# Minibinder mutations against a MOSC domain-containing protein

The target was a MOSC domain-containing protein from the Terrabacteria group.

Target sequence: MNGKLEHIHIAPSAGSPMQSLPSVEAVAGVGLTGDRYARREGFWKEDGEESRDVTLIEAEEIERLAAEAGIELGPGDSRRNLTTRGIRLNELVGKEFWIGSVLARATEVCEPCTHLVALTGKPVIKPLTHRGGLRADLLSSGRINLGDAVRVKA

Starting binder sequence: QRLSARELMRNMAQAWERMSPEERELLLEAMEREEEYEETREYREQFREFREAGRRGDYEKLRRFAQ

Predicted complex (target, then binder):
């Protein structure tokens, strides 16, 4: 199953606006250059499971929010770094996968948090529970570009 | 432009107004788990006030956050 990367977003801090980019540098074990997780400024920086380099969400899940819950989220409002299409991200948990030429390992489902509610003003917790996207670690470095393939490592 | 603590909490209250009782309980449970992850002292204080008002049913105070 081959997905495509539709959007790239970063934010320098947890509360700052997400910036849309056509391309970004991924750094193994660190994250996306300029992003809050690469700077260790995200909400998940307690205990030993704070190693979260990048977050992803399916464009299809954003579309489902509008269709089924009447909740409109624009590009970047999800606060996830990478928006994909054509791949079921939850199926990647525990697996390695490619983002263009960059190797990643999916670690867990990225559940909605209260800060997402505060940033959007929308009741997103229930409809995104278990469907809020994916957390991954970056295993290699390289440039990620819009349109890059997103696929399971064979 | 970073949203202020007041803007964030107004957004929280606006979302709360659209929530079912079940959704409100899920939000309050999440707020109890996540308090230590707040960005600013002002946000943390207002976040705590909102959560406490929600638990005690002080809907007049919650409505004021939405304003």

All structures and binding outcomes here were computational predictions, and none was measured.

## L8M+M31F

After L8M+M31F, the binder was predicted to bind as before. In helix 1, Met8 retained target Ala118 and traded Leu119 for His115. In helix 2, Phe31 met target Thr114 as methionine had. Both sites stayed hydrophobic, which may explain the tolerance. The starting design remained the incumbent.

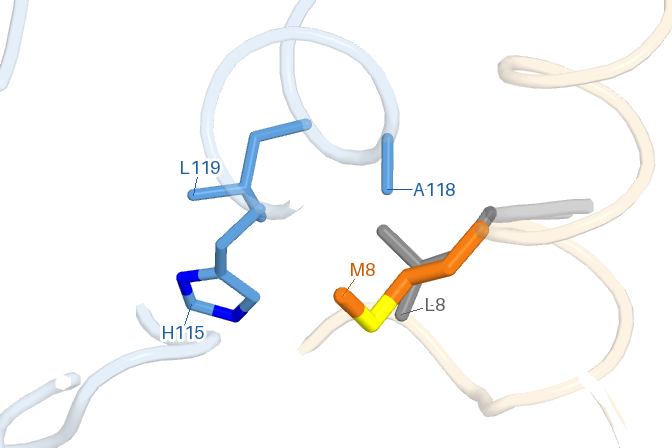
L8M beside target His115, Ala118 and Leu119, with the old side chain gray, the new one orange and target residues blue. Throughout, dashed lines are the polar contacts of just the one model drawn; the text counts only contacts that most of the models share.

## L27F+A30Q

Relative to the incumbent, L27F+A30Q raised predicted affinity. In helix 2, Phe27 added target Val117 to leucine's contact with Thr114, and Gln30 rested against Thr114, which alanine had only grazed. The larger side chains plausibly covered this patch better, though their contributions were not separated. This variant became the incumbent.

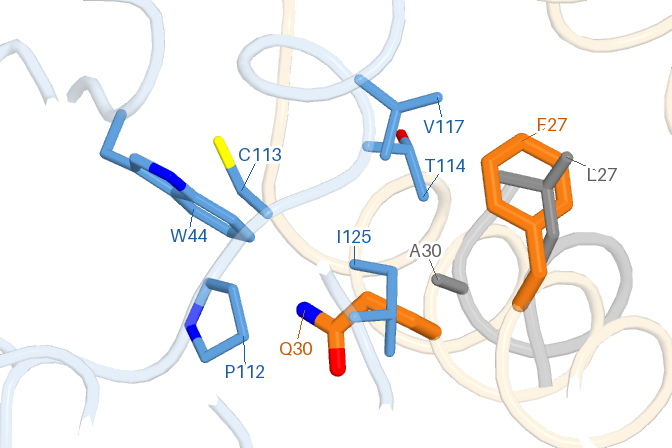
L27F+A30Q near target Pro112, Thr114, Val117 and Ile125.

## E23D+E38G

With E23D+E38G, computed affinity held. Asp23 formed a salt bridge to target Lys126 while binder Glu22 lost its own, possibly an even exchange. Loop residue 38 was marginal to the interface as either glutamate or glycine. Neither mutation was retained.

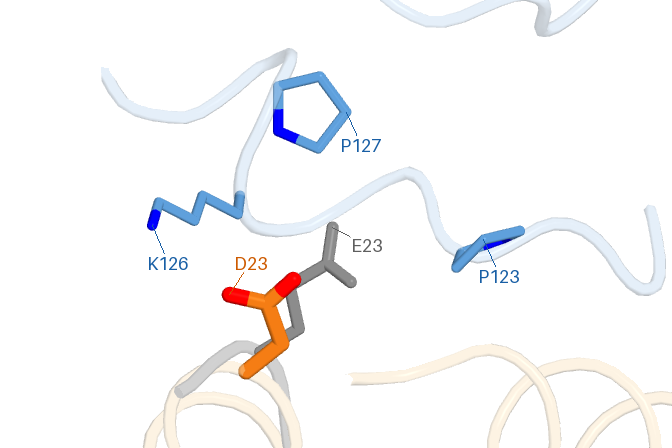
E23D near target Pro123, Lys126 and Pro127.

## E38A+F47L

The modelled interaction suffered in the E38A+F47L variant. Phe47, in helix 3, had lain against target Thr114 and His115, whereas leucine made no lasting contact. Ala38 also sat clear of the target. Since glycine had been tolerated at 38, losing the aromatic ring was the likelier cause. The variant was dropped.

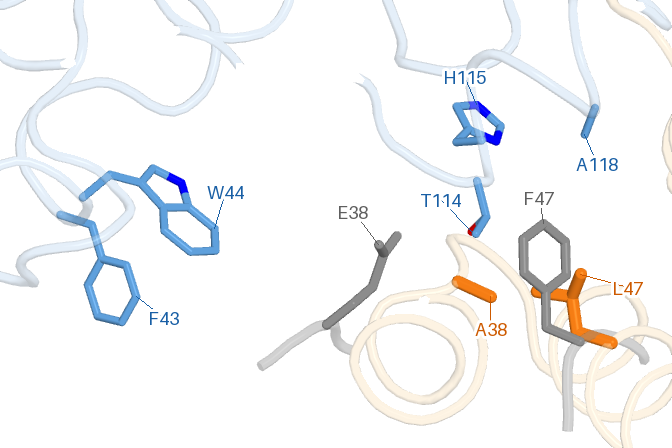
E38A+F47L near target Phe43, Trp44, Thr114 and His115.

## E22Y+E36K

After E22Y+E36K, the binder was expected to bind more loosely. Tyr22 still touched target Lys126 but could not replace glutamate's salt bridge. Loop residue 36 stayed off the interface. The lost ion pair offered one explanation, although the charge reversal at 36 may have contributed. The incumbent stood.

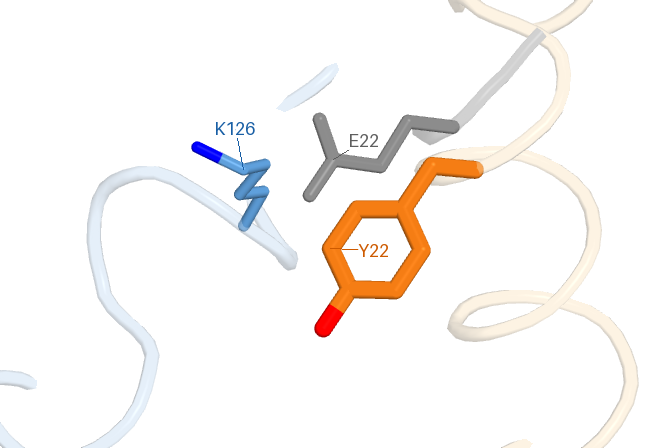
E22Y beside target Lys126.

## R18Q+L26E

Against the incumbent, R18Q+L26E kept predicted affinity at baseline. Gln18 preserved arginine's contact with target Pro123, suggesting that a positive charge was unnecessary there. Glu26 gave up leucine's contact with target Lys126 and formed no salt bridge to it. Neither mutation was kept.

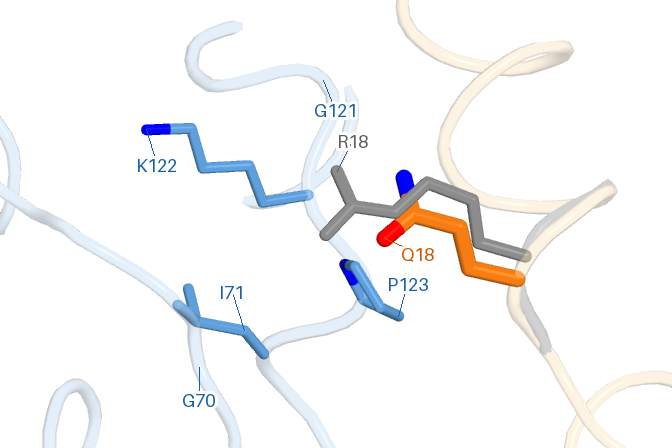
R18Q near target Gly121, Lys122 and Pro123.

## M12F+R18A

As a result of M12F+R18A, computed affinity decreased sharply. Phe12 reached target Thr114 and Val117 as well as methionine's partner, Ala118, but the binder shifted position. Ala18 scarcely reached target Pro123, and binder Ala15 lost that contact. The ring may have wedged helix 1 out of place, or the shortened residue 18 may have loosened it. The variant was discarded.

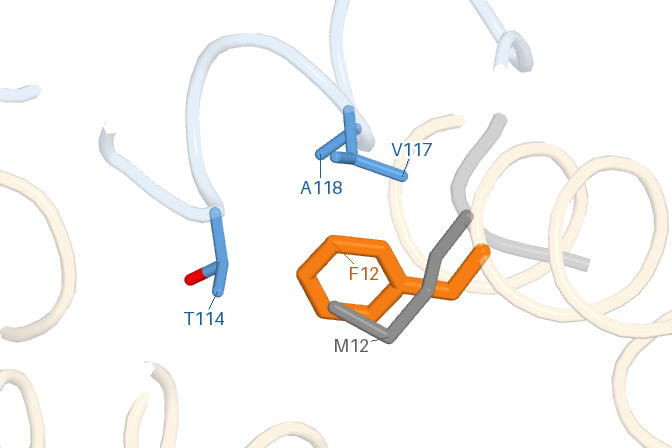
M12F near target Thr114, Val117 and Ala118.

## E23W+Q30Y

The predicted interaction was essentially unaffected by E23W+Q30Y. Trp23 spread beyond target Lys126 to Ile71, Pro123 and Pro127. Tyr30 exchanged target Thr114 for Pro112 and Ile125 and hydrogen-bonded to Thr129. The contacts did not explain why this broader footprint brought no gain. The incumbent was unchanged.

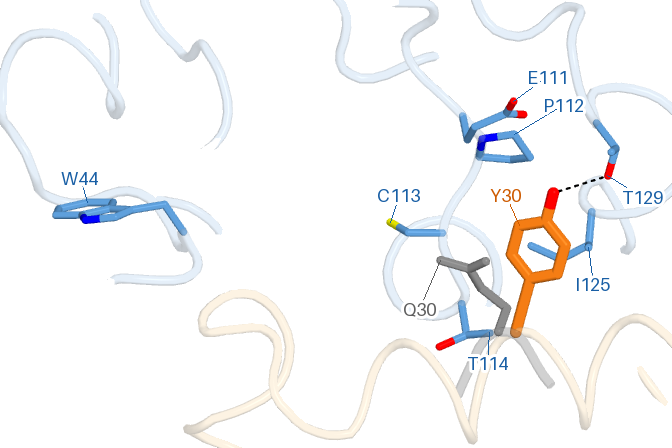
Q30Y near target Pro112, Thr114, Ile125 and Thr129.

## A15D+E38K

After A15D+E38K, the binder was predicted to bind far more loosely, and it could not be placed reliably on the target. Ala15 of helix 1 had nestled against target Gly121, Lys122 and Pro123, where a larger, charged group would probably be hard to bury. Residue 38 had been peripheral, but an effect of lysine there could not be excluded. Both mutations were dropped.

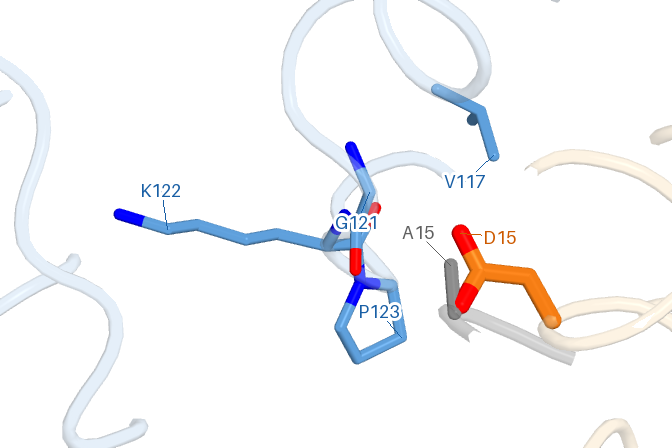
A15D near target Val117, Gly121, Lys122 and Pro123.

## M12V+Y37E

Compared with the incumbent, M12V+Y37E raised predicted affinity. Val12 kept the contact with target Ala118, while loop residue Glu37 relinquished tyrosine's contact with target Trp44. Binder Gln30 gained a hydrogen bond to the target's Pro112 backbone, and binder Glu39 and Tyr43 engaged target His115, the tyrosine through a hydrogen bond. Either mutation might have let the binder settle more favorably. This variant became the incumbent.

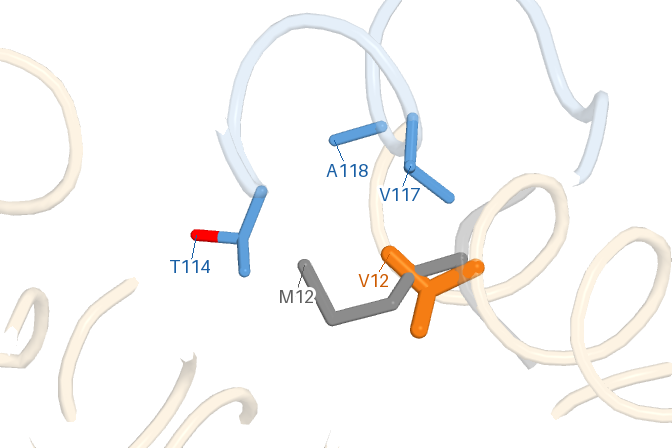
M12V near target Thr114, Val117 and Ala118.

## R18Q+F27L

With R18Q+F27L, computed affinity decreased. Gln18 still met target Pro123, but Leu27 touched only Thr114, where phenylalanine had also covered Val117 and Ile125. Binder Gln30 lost its backbone hydrogen bond. Because R18Q had been tolerated earlier, the reduced hydrophobic coverage at 27 seemed the more probable cause. The incumbent stood.

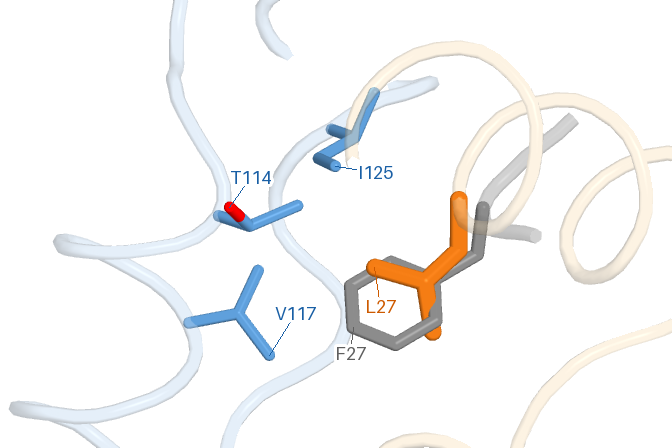
F27L near target Thr114, Val117 and Ile125.

## Q30K+M31L

The modelled interaction was largely unaffected in the Q30K+M31L variant. Like glutamine, Lys30 hydrogen-bonded to the target's Pro112 backbone and touched Ile125, though it left Thr114. Leu31 met Thr114, which methionine had only brushed. Another long hydrogen-bond donor apparently sufficed at 30. Neither mutation was carried forward.

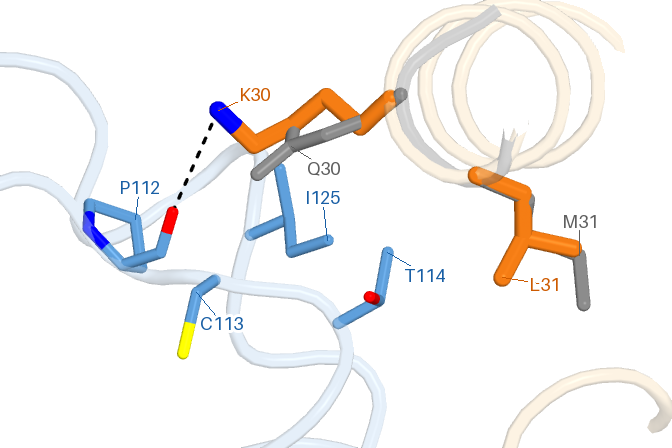
Q30K+M31L near target Pro112, Cys113, Thr114 and Ile125.

## V12A+E23D

After V12A+E23D, the binder was expected to bind much more loosely. Ala12 still touched target Ala118, and Asp23 added a salt bridge to target Lys126. However, binder Gln30 lost its hydrogen bond, Glu39 left target His115, and Tyr43 left target Ala118. As E23D had been tolerated before, alanine was probably too small to support this arrangement. The variant was discarded.

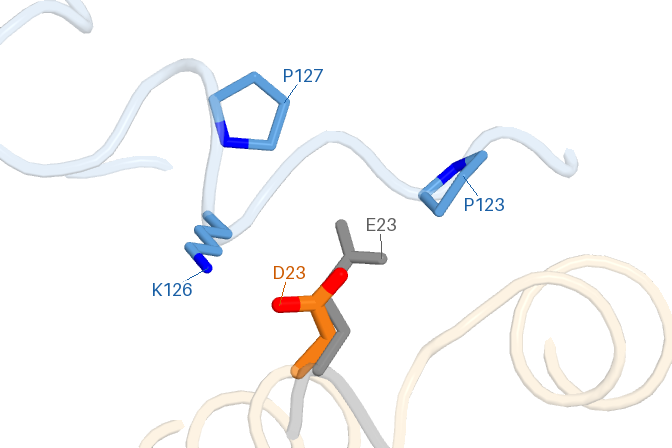
E23D near target Pro123, Lys126 and Pro127.

## Y43R+F47M

With the incumbent as the baseline, Y43R+F47M greatly lowered predicted affinity. Loop residue Arg43 kept the hydrogen bond to target His115 but lacked tyrosine's packing against His115 and Ala118. Met47 lost phenylalanine's contact with target Thr114, as leucine had. Flexible chains seemed poor substitutes for these rings, though the loss could not be apportioned. The incumbent was retained.

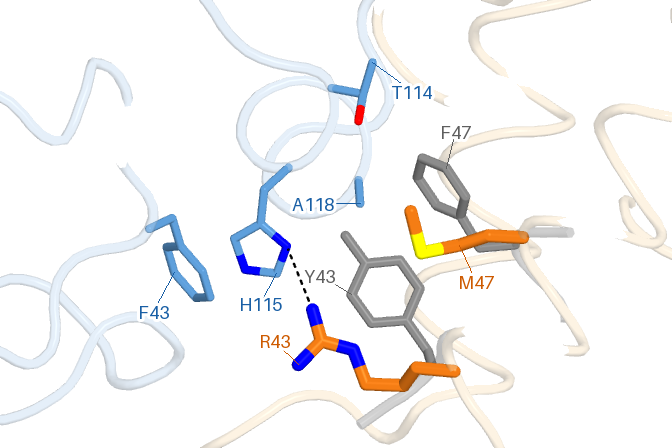
Y43R+F47M near target Phe43, Thr114, His115 and Ala118.

## F27Q+E39D

As a result of F27Q+E39D, computed affinity fell steeply. Gln27 retained target Thr114 and Ile125 but lost Val117, and binder Gln30 lost its Pro112 hydrogen bond and Thr114 contact. Loop residue Asp39 met target Ala14 and His115 as glutamate had. A polar amide on a largely hydrophobic patch was the likelier liability, consistent with the smaller loss seen with leucine. Neither mutation was kept.

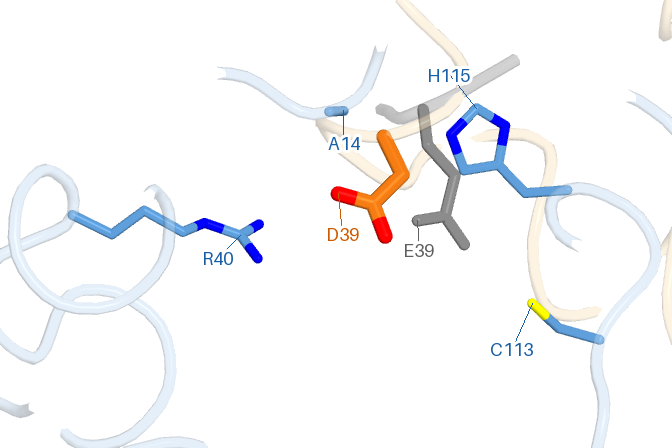
E39D near target Ala14, Arg40, Cys113 and His115.

## L8A+E34L

The predicted interaction suffered severely in the L8A+E34L variant, for which no reliable binding arrangement emerged. Leu8 had covered target Ala118 and Leu119. Glu34, in helix 2, had touched target Cys113 and hydrogen-bonded to both the backbone and side chain of Thr114. Alanine offers less hydrophobic surface and a leucine side chain cannot hydrogen-bond, so either mutation could have been responsible. The incumbent stood.

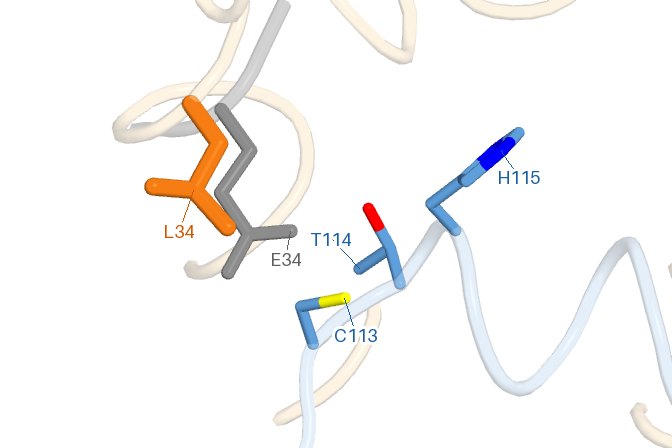
E34L near target Cys113, Thr114 and His115, with the variant superimposed on the incumbent's pose.

## Final design and target preferences

The best design carried M12V+L27F+A30Q+Y37E. It was predicted to bind far better than the starting design, and its interface was modelled with confidence.

Final binder sequence: QRLSARELMRNVAQAWERMSPEERELFLEQMEREEEEEETREYREQFREFREAGRRGDYEKLRRFAQ

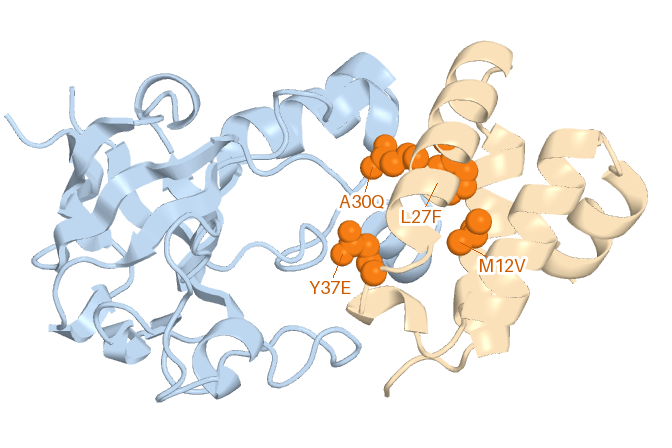
The final complex, with the target pale blue, the binder pale orange and side chains differing from the start as orange spheres.

Because mutations were tested in pairs, preferences at single positions remained inferences. Along target residues 118 to 123, the predictions favored a closely fitted helix 1, with leucine or methionine at binder position 8, valine at 12 and alanine at 15. Arginine or glutamine served at 18.

Around target Thr114, they favored binder Phe27 reaching across to Val117 and Ile125, Phe47 alongside, and Glu34 as a hydrogen-bond acceptor. Binder position 30 accepted glutamine, lysine or tyrosine, all long and able to donate hydrogen bonds. Target His115 appeared to suit binder Tyr43, which combined packing with a hydrogen bond, and target Lys126 a carboxylate from binder position 22 or 23.

The predictions argued against variants that put phenylalanine or alanine at binder position 12, introduced aspartate at 15, trimmed Leu8 while removing the Glu34 carboxylate, or gave up the aromatic rings at 27, 43 and 47. A broader footprint alone did not improve predicted binding.